The surface this nanobody covers is a largely helical patch of aromatic and aliphatic side chains, with a cluster of acidic residues beside it. It belongs to a DUF4159 domain-containing protein from a Verrucomicrobiota bacterium.

Here is the target: MSGAGNIILNDDEAAILRRYLLNGGFMMVDDFWGQTEWDGFCRAMKRVFPDREPVDLRRGHPIFHCLFNLPNDLSLQTPNMPFAVRNRNTGITWEDDHDGGNTREVHFRAIFDDKGRMMVIICHNTDNGDGWEEESSDPWFFSEFSEKKNYPLGFNIIFYAMTH

And here is the starting nanobody: QVKLQESGGGLVQPGGSLRLSCASSVPSFSLSLMGWYRQAPGKQRELVAGIAIGGLTGYADSVKGRFTISRDDAKNTVFLQMNSLTTEDTAVYYCNARLLRRYGTDDYWGQGTQVTVSS

A model of the two together, with the target as the first chain:
């Protein structure tokens, strides 16, 4: 799911999503930035799981190490490709043009079922999906983000979801 | 149609070696996670080794130091070099390709090749 901060779910959509996730489904949420979009996402997800809150994942969590080992000091923040390219000489990776601030730090959060199975992985302040768009990638962006961050993380997420 | 075709399986004595190959017509092969999985009778299919873009590799603990995964992007082929084989390595070995999309994944499996380690 991309652009998750603008999602509005009606009761029927929320019920469908809840059923899917509780019955063994898995959802990745990506490419939403800042506090306003976080609050919008949380409002939508409260319709799905009124009784659950997103939980912060620390970099020691198996999802970062289960197939490929992502070093704890490797920043996993990826802006969209045009933003990254414009900022290649500054090193800025946070998309600060989103409302409400709070774009600087990438956060990985999850929602778990009652047995500890991860139902939702929430990638706030990062755009992994942009790293997987091979046909429109800038070669520098591909080398610095897609190869180093987005593909290894994406494969870890898929593998973790399949084995847990 | 996308096809994955394994070869190189067979019968080998304990301590021996085999090299498996998987020829692929997967689109965007160089961007895929190529993997080898195995399934022994009565057991679940398990990951053996994976290789991704940038030369990233991962191995199951049971095969680390004995097996080596590699790929040839020009030939769309992935390999598994299996050394110091034991009877515990007897299984059908499957080639897998996984492609990430923004809104999902594509997942392709070969038909498998039998590896039998027996004295």
């Amino acid at each position: 799911m991309s652009g998750a901060g603008n999602i509005i779910l009606n009761d029927d959509e929320a019920a469908i999503l809840r059923r899917y996730l509780l019955n063994g489904g898995f959802m990745m949420v990506d490419d939403f930035w800042g506090q306003t979009e976080w609050d919008g996402f949380c409002r939508a997800m409260k319709r799905v799981f009124p009784d659950r809150e997103p939980v912060d994942l620390r970099r020691g969590h198996p999802i970062f190490h289960c197939l490929f080992n992502l070093p704890n000091d490797l920043s996993l923040q990826t802006p969209n490709m045009p933003f990254a390219v414009r900022n290649r000489n500054t090193g800025i990776t946070w998309e600060d043009d989103h409302d409400g601030g709070n774009t600087r730090e990438v956060h990985f959060r999850a929602i778990f079922d009652d047995k500890g199975r991860m139902m939702v992985i929430i990638c706030h302040n990062t755009d992994n999906g942009d790293g997987w768009e091979e046909e429109s990638s800038d070669p520098w962006f591909f080398s610095e983000f897609s190869e180093k961050k987005n593909y290894p993380l994406g494969f870890n997420i898929i593998f973790y979801a399949m084995t847990h | 149609q996308v096809k994955l075709q394994e070869s190189g399986g067979g019968l080998v004595q304990p301590g021996g070696s085999l090299r498996l190959s998987c020829a692929s017509s997967v689109p965007s092969f160089s961007l895929s996670l190529m993997g080898w999985y195995r399934q022994a009778p009565g057991k679940q299919r398990e990951l053996v080794a994976g290789i991704a873009i940038g030369g990233l590799t991962g191995y199951a603990d049971s095969v680390k130091g004995r097996f080596t995964i590699s790929r040839d992007d020009a030939k769309n082929t992935v390999f598994l070099q299996m050394n110091s084989l034991t009877t515990e390595d007897t299984a059908v070995y499957y080639c897998n390709a996984r492609l990430l999309r923004r809104y999902g994944t594509d997942d392709y499996w070969g038909q498998g090749t039998q590896v039998t380690v027996s004295s």

Numbering runs sequentially along each chain, without an antibody scheme. The binder meets the hydrophobic patch with Leu31 and Leu33 of CDR1, framework Leu47, Ala52, Ile53 and Leu56 of CDR2, and Arg98, Leu100 and Thr105 of CDR3, while its Arg102 reaches the acidic cluster. Every structure and every shift in binding here comes from computation, not experiment. Each design edits the best binder so far, which we call the template, and is compared with it.

We begin with Leu100→Tyr, which ranks far worse. This CDR3 leucine sits against the target's Trp132, Tyr151, Gly154 and Phe155, and with tyrosine the nanobody cannot be placed reliably. A larger ring with a polar tip probably fits that hydrophobic hollow poorly.

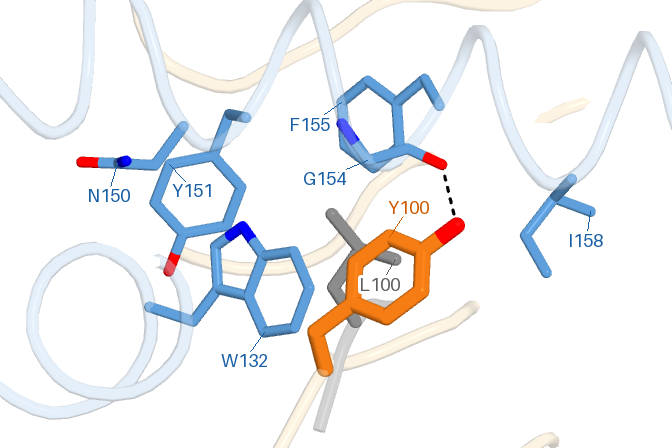
Leu100→Tyr is shown with the old side chain gray, the new one orange, and target residues, including Trp132, Tyr151 and Phe155, blue. Only one of the repeated predictions is pictured each time, with dashes for its possible hydrogen bonds; the text counts only contacts that most of the models share.

Leu33→Pro/Leu56→Ile is computed to be strongly unfavorable. In the template, Leu33 covers target Leu67, Phe68 and Phe155, and Leu56 meets Phe68 and Pro152. The variant has no dependable binding mode. Proline may distort CDR1, though the two effects cannot be separated.

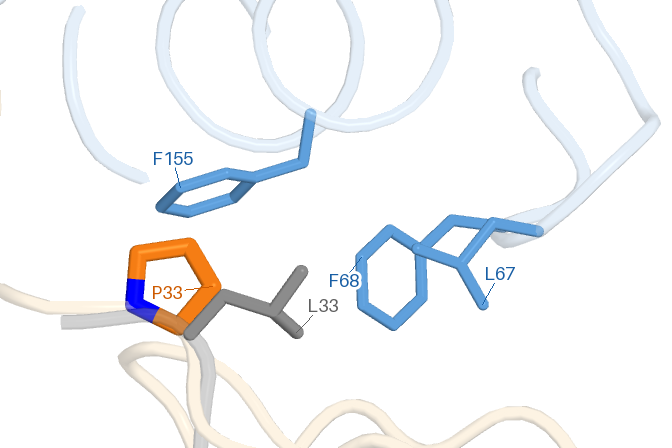
Leu33→Pro is laid onto the template's pose beside target Leu67, Phe68 and Phe155.

Leu33→Gln/Leu100→Ala is far inferior by the score. Both leucines touch target Phe155, and making one polar while shortening the other leaves the complex uncertain. Lost hydrophobic contact is a likely cause.

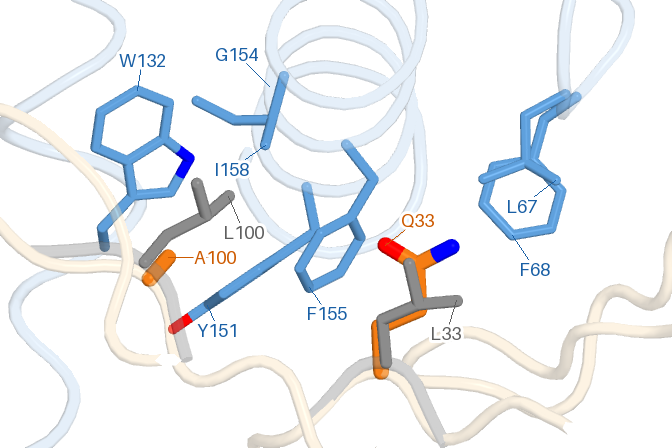
Leu33→Gln/Leu100→Ala is overlaid on the template's pose near target Phe68, Trp132 and Phe155.

With Leu31→Tyr/Gly58→Asp, the design ranks much worse. Leu31 rests on target Glu134, Phe142 and Tyr151, while Gly58 in CDR2 just grazes Leu67 and Phe68. No convincing pose emerges for the variant. A charge beside those two nonpolar target residues could be costly, but the tyrosine may contribute too.

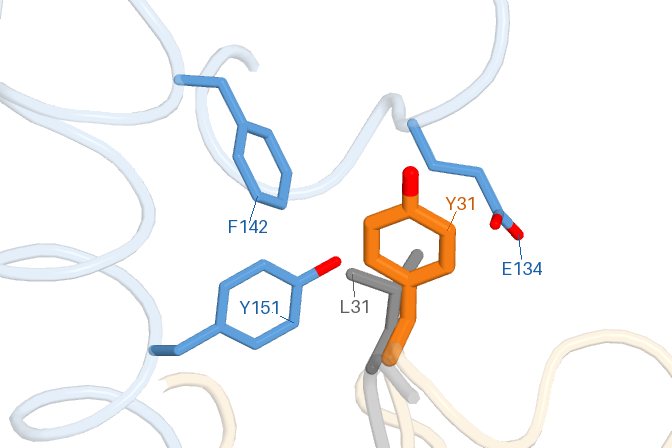
Leu31→Tyr is superimposed on the template's pose with target Glu134, Phe142 and Tyr151.

Next comes Gly58→Leu, computed to be unfavorable. We might expect leucine to suit the target's Leu67 and Phe68, which glycine hardly reaches, yet the binder's placement becomes unreliable. Perhaps the gap is too narrow for it.

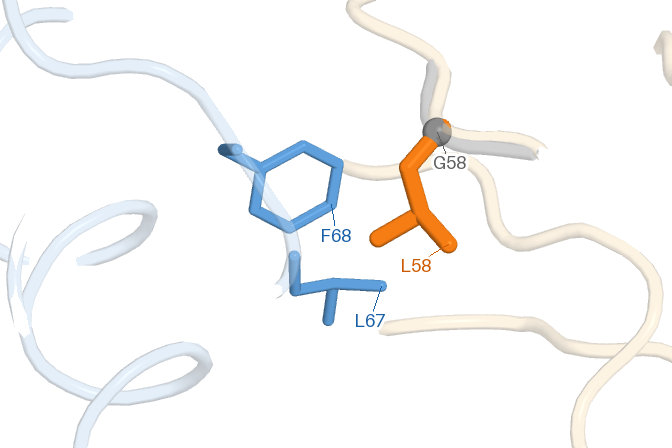
Gly58→Leu is laid onto the template's pose next to target Leu67 and Phe68.

Ala52→Val, also in CDR2, ranks worse. Valine keeps alanine's contacts with target Phe68 and Phe155 and adds Tyr151, but the binder's Leu31 loses that same tyrosine. The extra bulk seems to gain its contact at a neighbor's expense.

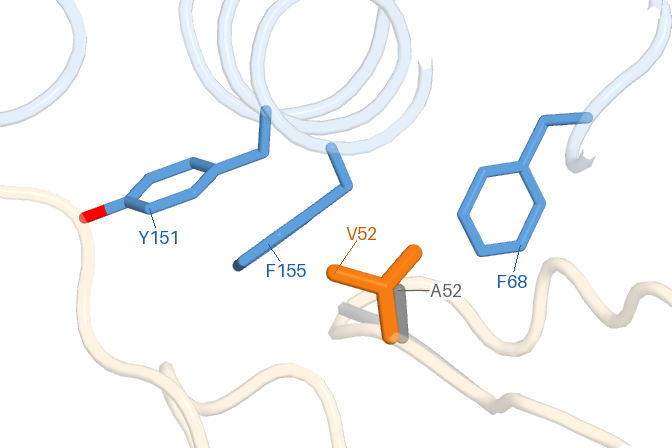
Ala52→Val appears among target Phe68, Tyr151 and Phe155.

Back in CDR3, Leu100→Phe is inferior by the score. Leucine's fit against target Trp132, Tyr151, Gly154 and Phe155 gives way to an uncertain pose. Since phenylalanine lacks tyrosine's hydroxyl and still loses, the ring's size or shape is probably part of the trouble.

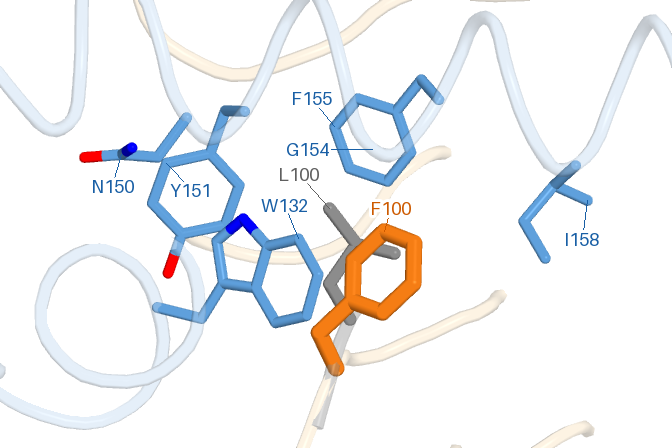
Leu100→Phe is drawn with target Trp132, Tyr151, Gly154 and Phe155.

Leu31→Phe ranks about level with the template, which stays in place. The ring touches target Glu134, Phe142 and Tyr151 just as leucine does, although the binder's Ile53 slips off target Glu147. This CDR1 site apparently has room to spare.

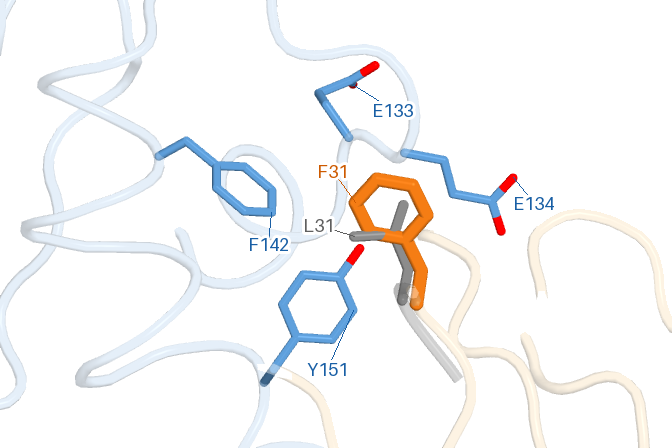
Leu31→Phe faces target Glu134, Phe142 and Tyr151.

The pair Ser28→Leu/Gly58→Tyr is computed to be highly unfavorable. Leucine cannot supply the hydroxyl of CDR1's Ser28, a residue that hydrogen-bonds to target Glu134, and tyrosine brings a large ring toward Leu67 and Phe68. Crowding at position 58 would echo the leucine result there, but with two edits and no trustworthy pose, that remains a guess.

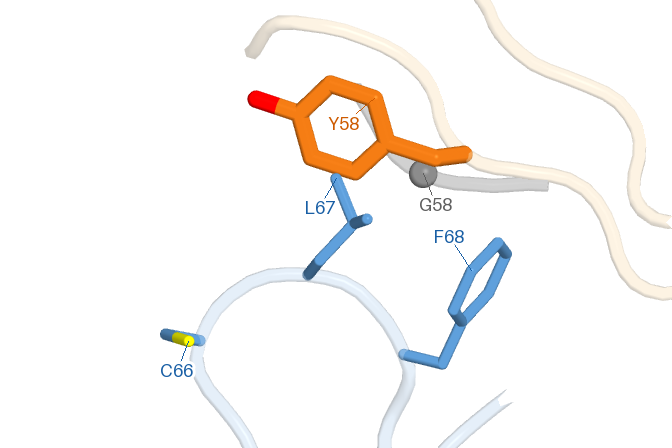
Gly58→Tyr is shown by target Cys66, Leu67 and Phe68.

Ser28→Gly/Leu31→Val is roughly equal by the score and is not kept. Glycine gives up the hydrogen bond to target Glu134, while valine preserves leucine's contacts with Glu134, Phe142 and Tyr151. Unless the edits offset each other, that bond seems to matter little.

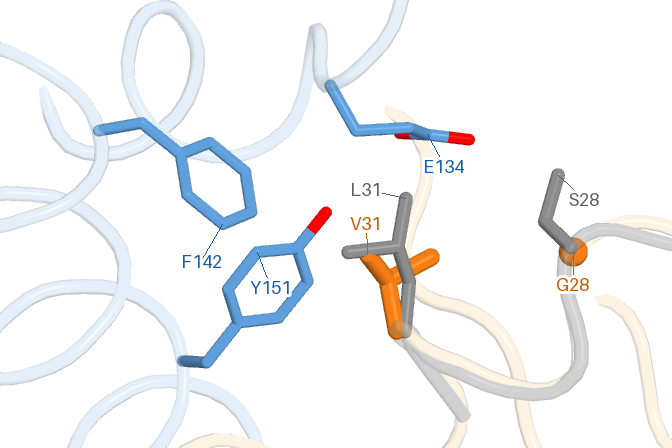
Ser28→Gly/Leu31→Val appears with target Glu134, Phe142 and Tyr151.

Now take Arg98→Thr, which ranks better and becomes the template. The CDR3 arginine lies against target Met162, whereas threonine only brushes Phe155 and Ile158. The contacts do not explain the gain, though removing a long, charged side chain from a nonpolar surface may help.

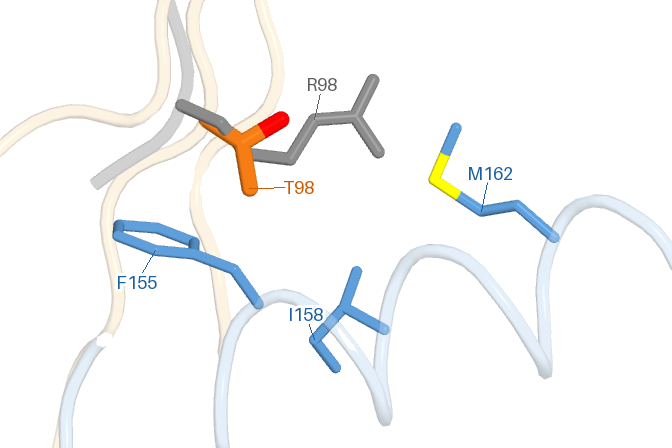
Arg98→Thr is drawn near target Phe155, Ile158 and Met162.

Leu56→Asn/Asp107→Ser is superior by the score, and both edits carry forward. Asparagine in CDR2 keeps leucine's contacts with target Phe68 and Pro152, and position 107 in CDR3 makes no lasting contact before or after. We have no evident structural reason, and neither edit can take the credit alone.

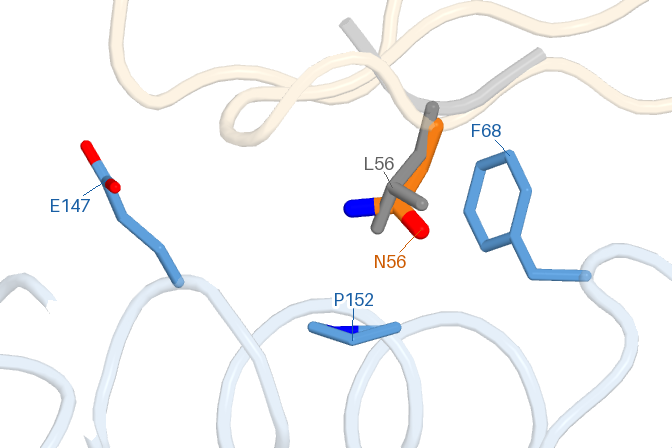
Leu56→Asn sits near target Phe68, Glu147 and Pro152.

On this template, Leu31→Ile is computed to be about neutral and is left behind. Both isomers meet target Glu134, Phe142 and Tyr151, again suggesting that the exact hydrophobic shape matters little here.

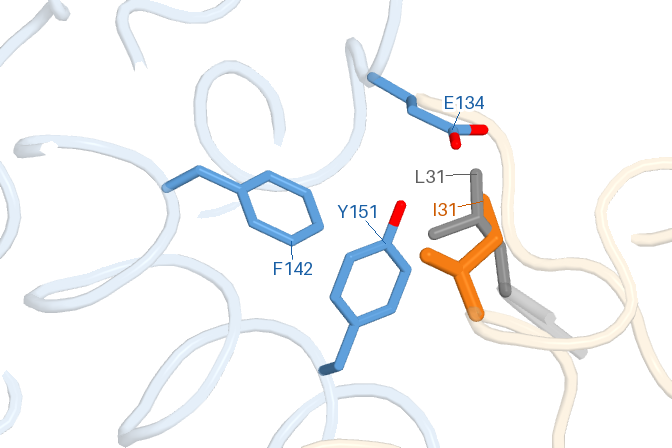
Leu31→Ile is shown against target Glu134, Phe142 and Tyr151.

Gly50→Arg, in CDR2, ranks far worse. Where glycine scarcely meets target Leu67 and Phe68, arginine leans on Leu67 and hydrogen-bonds to its backbone. Meanwhile the binder's Leu47 loses target Leu67, and its Asn56 loses target Pro152. Fitting a bulky, charged group here probably costs more than the new bond returns.

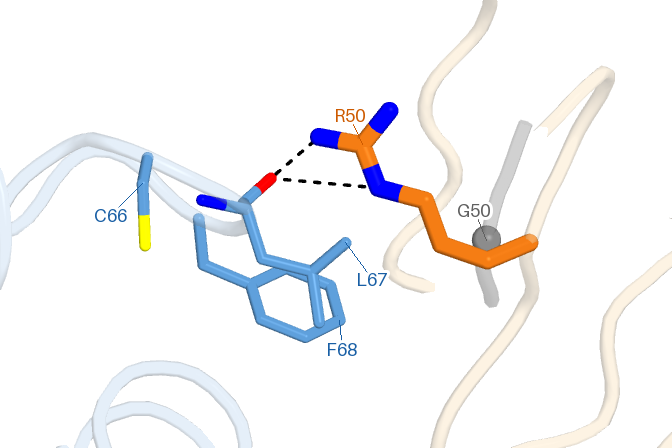
Gly50→Arg appears beside target Cys66, Leu67 and Phe68.

By the score, Ala52→Leu is greatly inferior. Leucine retains target Phe68 and reaches Tyr151 and Pro152, but abandons Phe155. The binder's Leu31 and Ile53 both come off Tyr151, and its Asn56 comes off Pro152. This looks like a stronger version of the crowding suggested by valine.

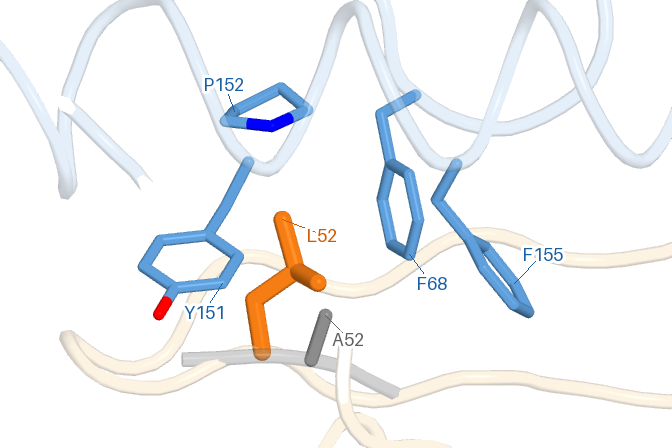
Ala52→Leu is drawn among target Phe68, Tyr151, Pro152 and Phe155.

Gly58→Ser is computed to be favorable and joins the template. Serine turns glycine's glancing touch into packing against target Leu67 and Phe68, and hydrogen-bonds to the Leu67 backbone. It seems small enough to fit where leucine does not. The binder's Leu47 and Asn56 lose the same contacts as with Gly50→Arg, so those losses alone are unlikely to explain that design's fall.

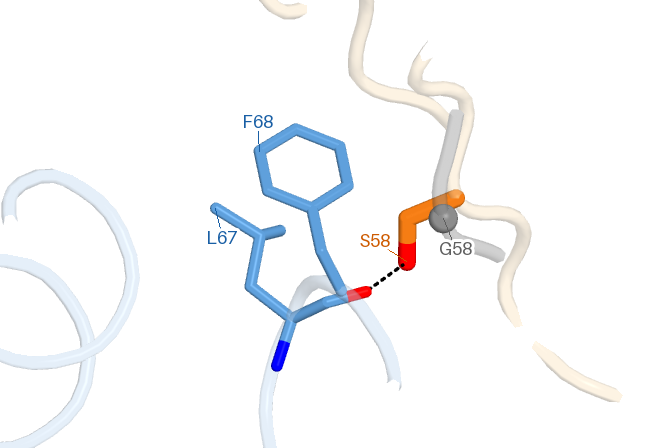
Gly58→Ser lies alongside target Leu67 and Phe68.

With Ile53→Arg/Gly54→Leu, both in CDR2, the design ranks much worse. Isoleucine lies against target Phe142, Glu147 and Tyr151; arginine keeps Phe142 and forms a salt bridge with Glu147, but drops Tyr151. Position 54 only skims Glu147 either way. The salt bridge may be a poor trade for hydrophobic packing, or the loop may need its flexible glycine.

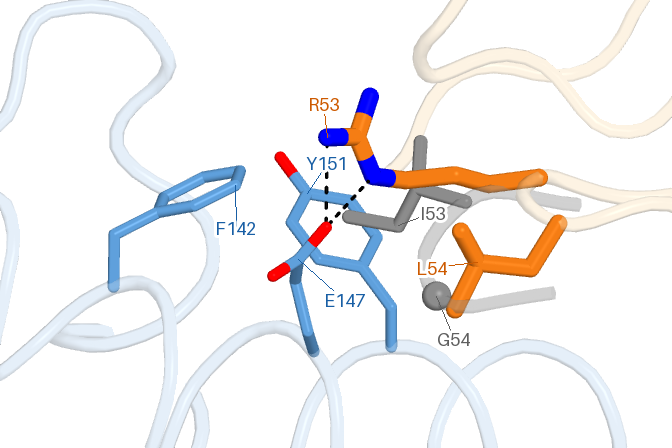
Ile53→Arg/Gly54→Leu is shown with target Phe142, Glu147 and Tyr151.

Leu33→Gly/Ala52→Leu is computed to be unfavorable. Glycine surrenders target Leu67 and Phe68 and hardly reaches Phe155. Leu52 now contacts Phe155 as well as Phe68, Tyr151 and Pro152, but the binder's Leu31 still loses Tyr151. Removing one side chain may make room for the other without matching the original fit.

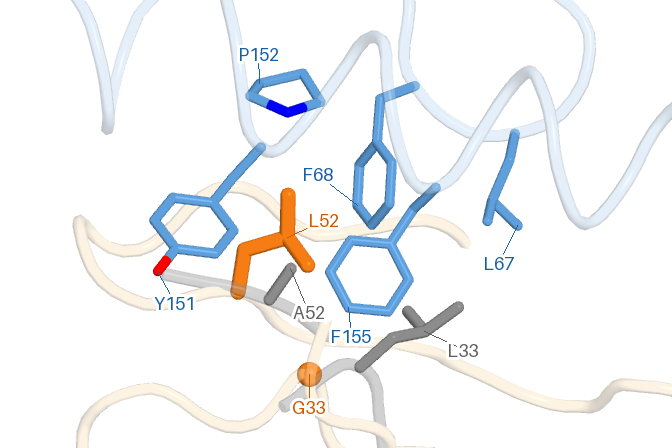
Leu33→Gly/Ala52→Leu appears near target Leu67, Phe68, Tyr151 and Phe155.

The best design overall therefore carries Leu56→Asn/Gly58→Ser/Arg98→Thr/Asp107→Ser. It ranks far better than the start, and its interface is predicted with confidence.

Here is its sequence: QVKLQESGGGLVQPGGSLRLSCASSVPSFSLSLMGWYRQAPGKQRELVAGIAIGGNTSYADSVKGRFTISRDDAKNTVFLQMNSLTTEDTAVYYCNATLLRRYGTDSYWGQGTQVTVSS

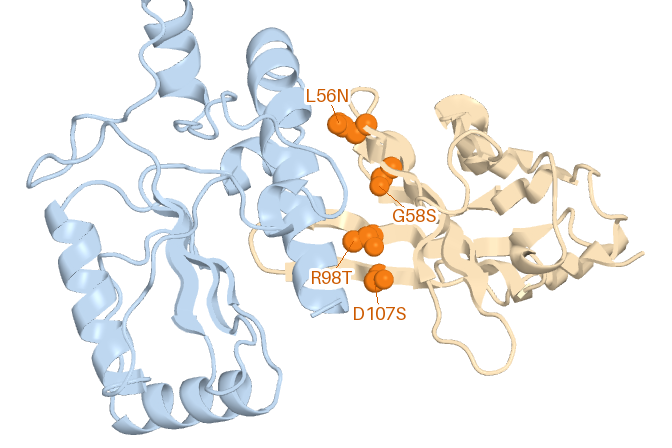
The final complex has the target in pale blue, the binder in pale orange, and the side chains changed from the start as orange spheres.

So what does this target want? The predictions favor a hydrophobic core: binder Leu100 against target Trp132, Tyr151 and Phe155, binder Leu33 and a small Ala52 over Phe68 and Phe155, and binder Ile53 against Phe142 and Tyr151. The binder's Arg102 pairs with target Asp31, Asp127, Asp130 and Glu133, while its Leu47 and Thr105 cover Phe159 and Ile158, though no edit tests these three positions.

Around that core, the predictions favor serine at binder position 58 to reach the target backbone, threonine over arginine at 98, and Asn56 together with Ser107, while position 31 accepts several hydrophobic shapes. They argue against aromatic rings at 100, added bulk at 52, arginine at 50 and large side chains at 58, and, on the evidence of paired edits only, against giving up Leu33 or Ile53.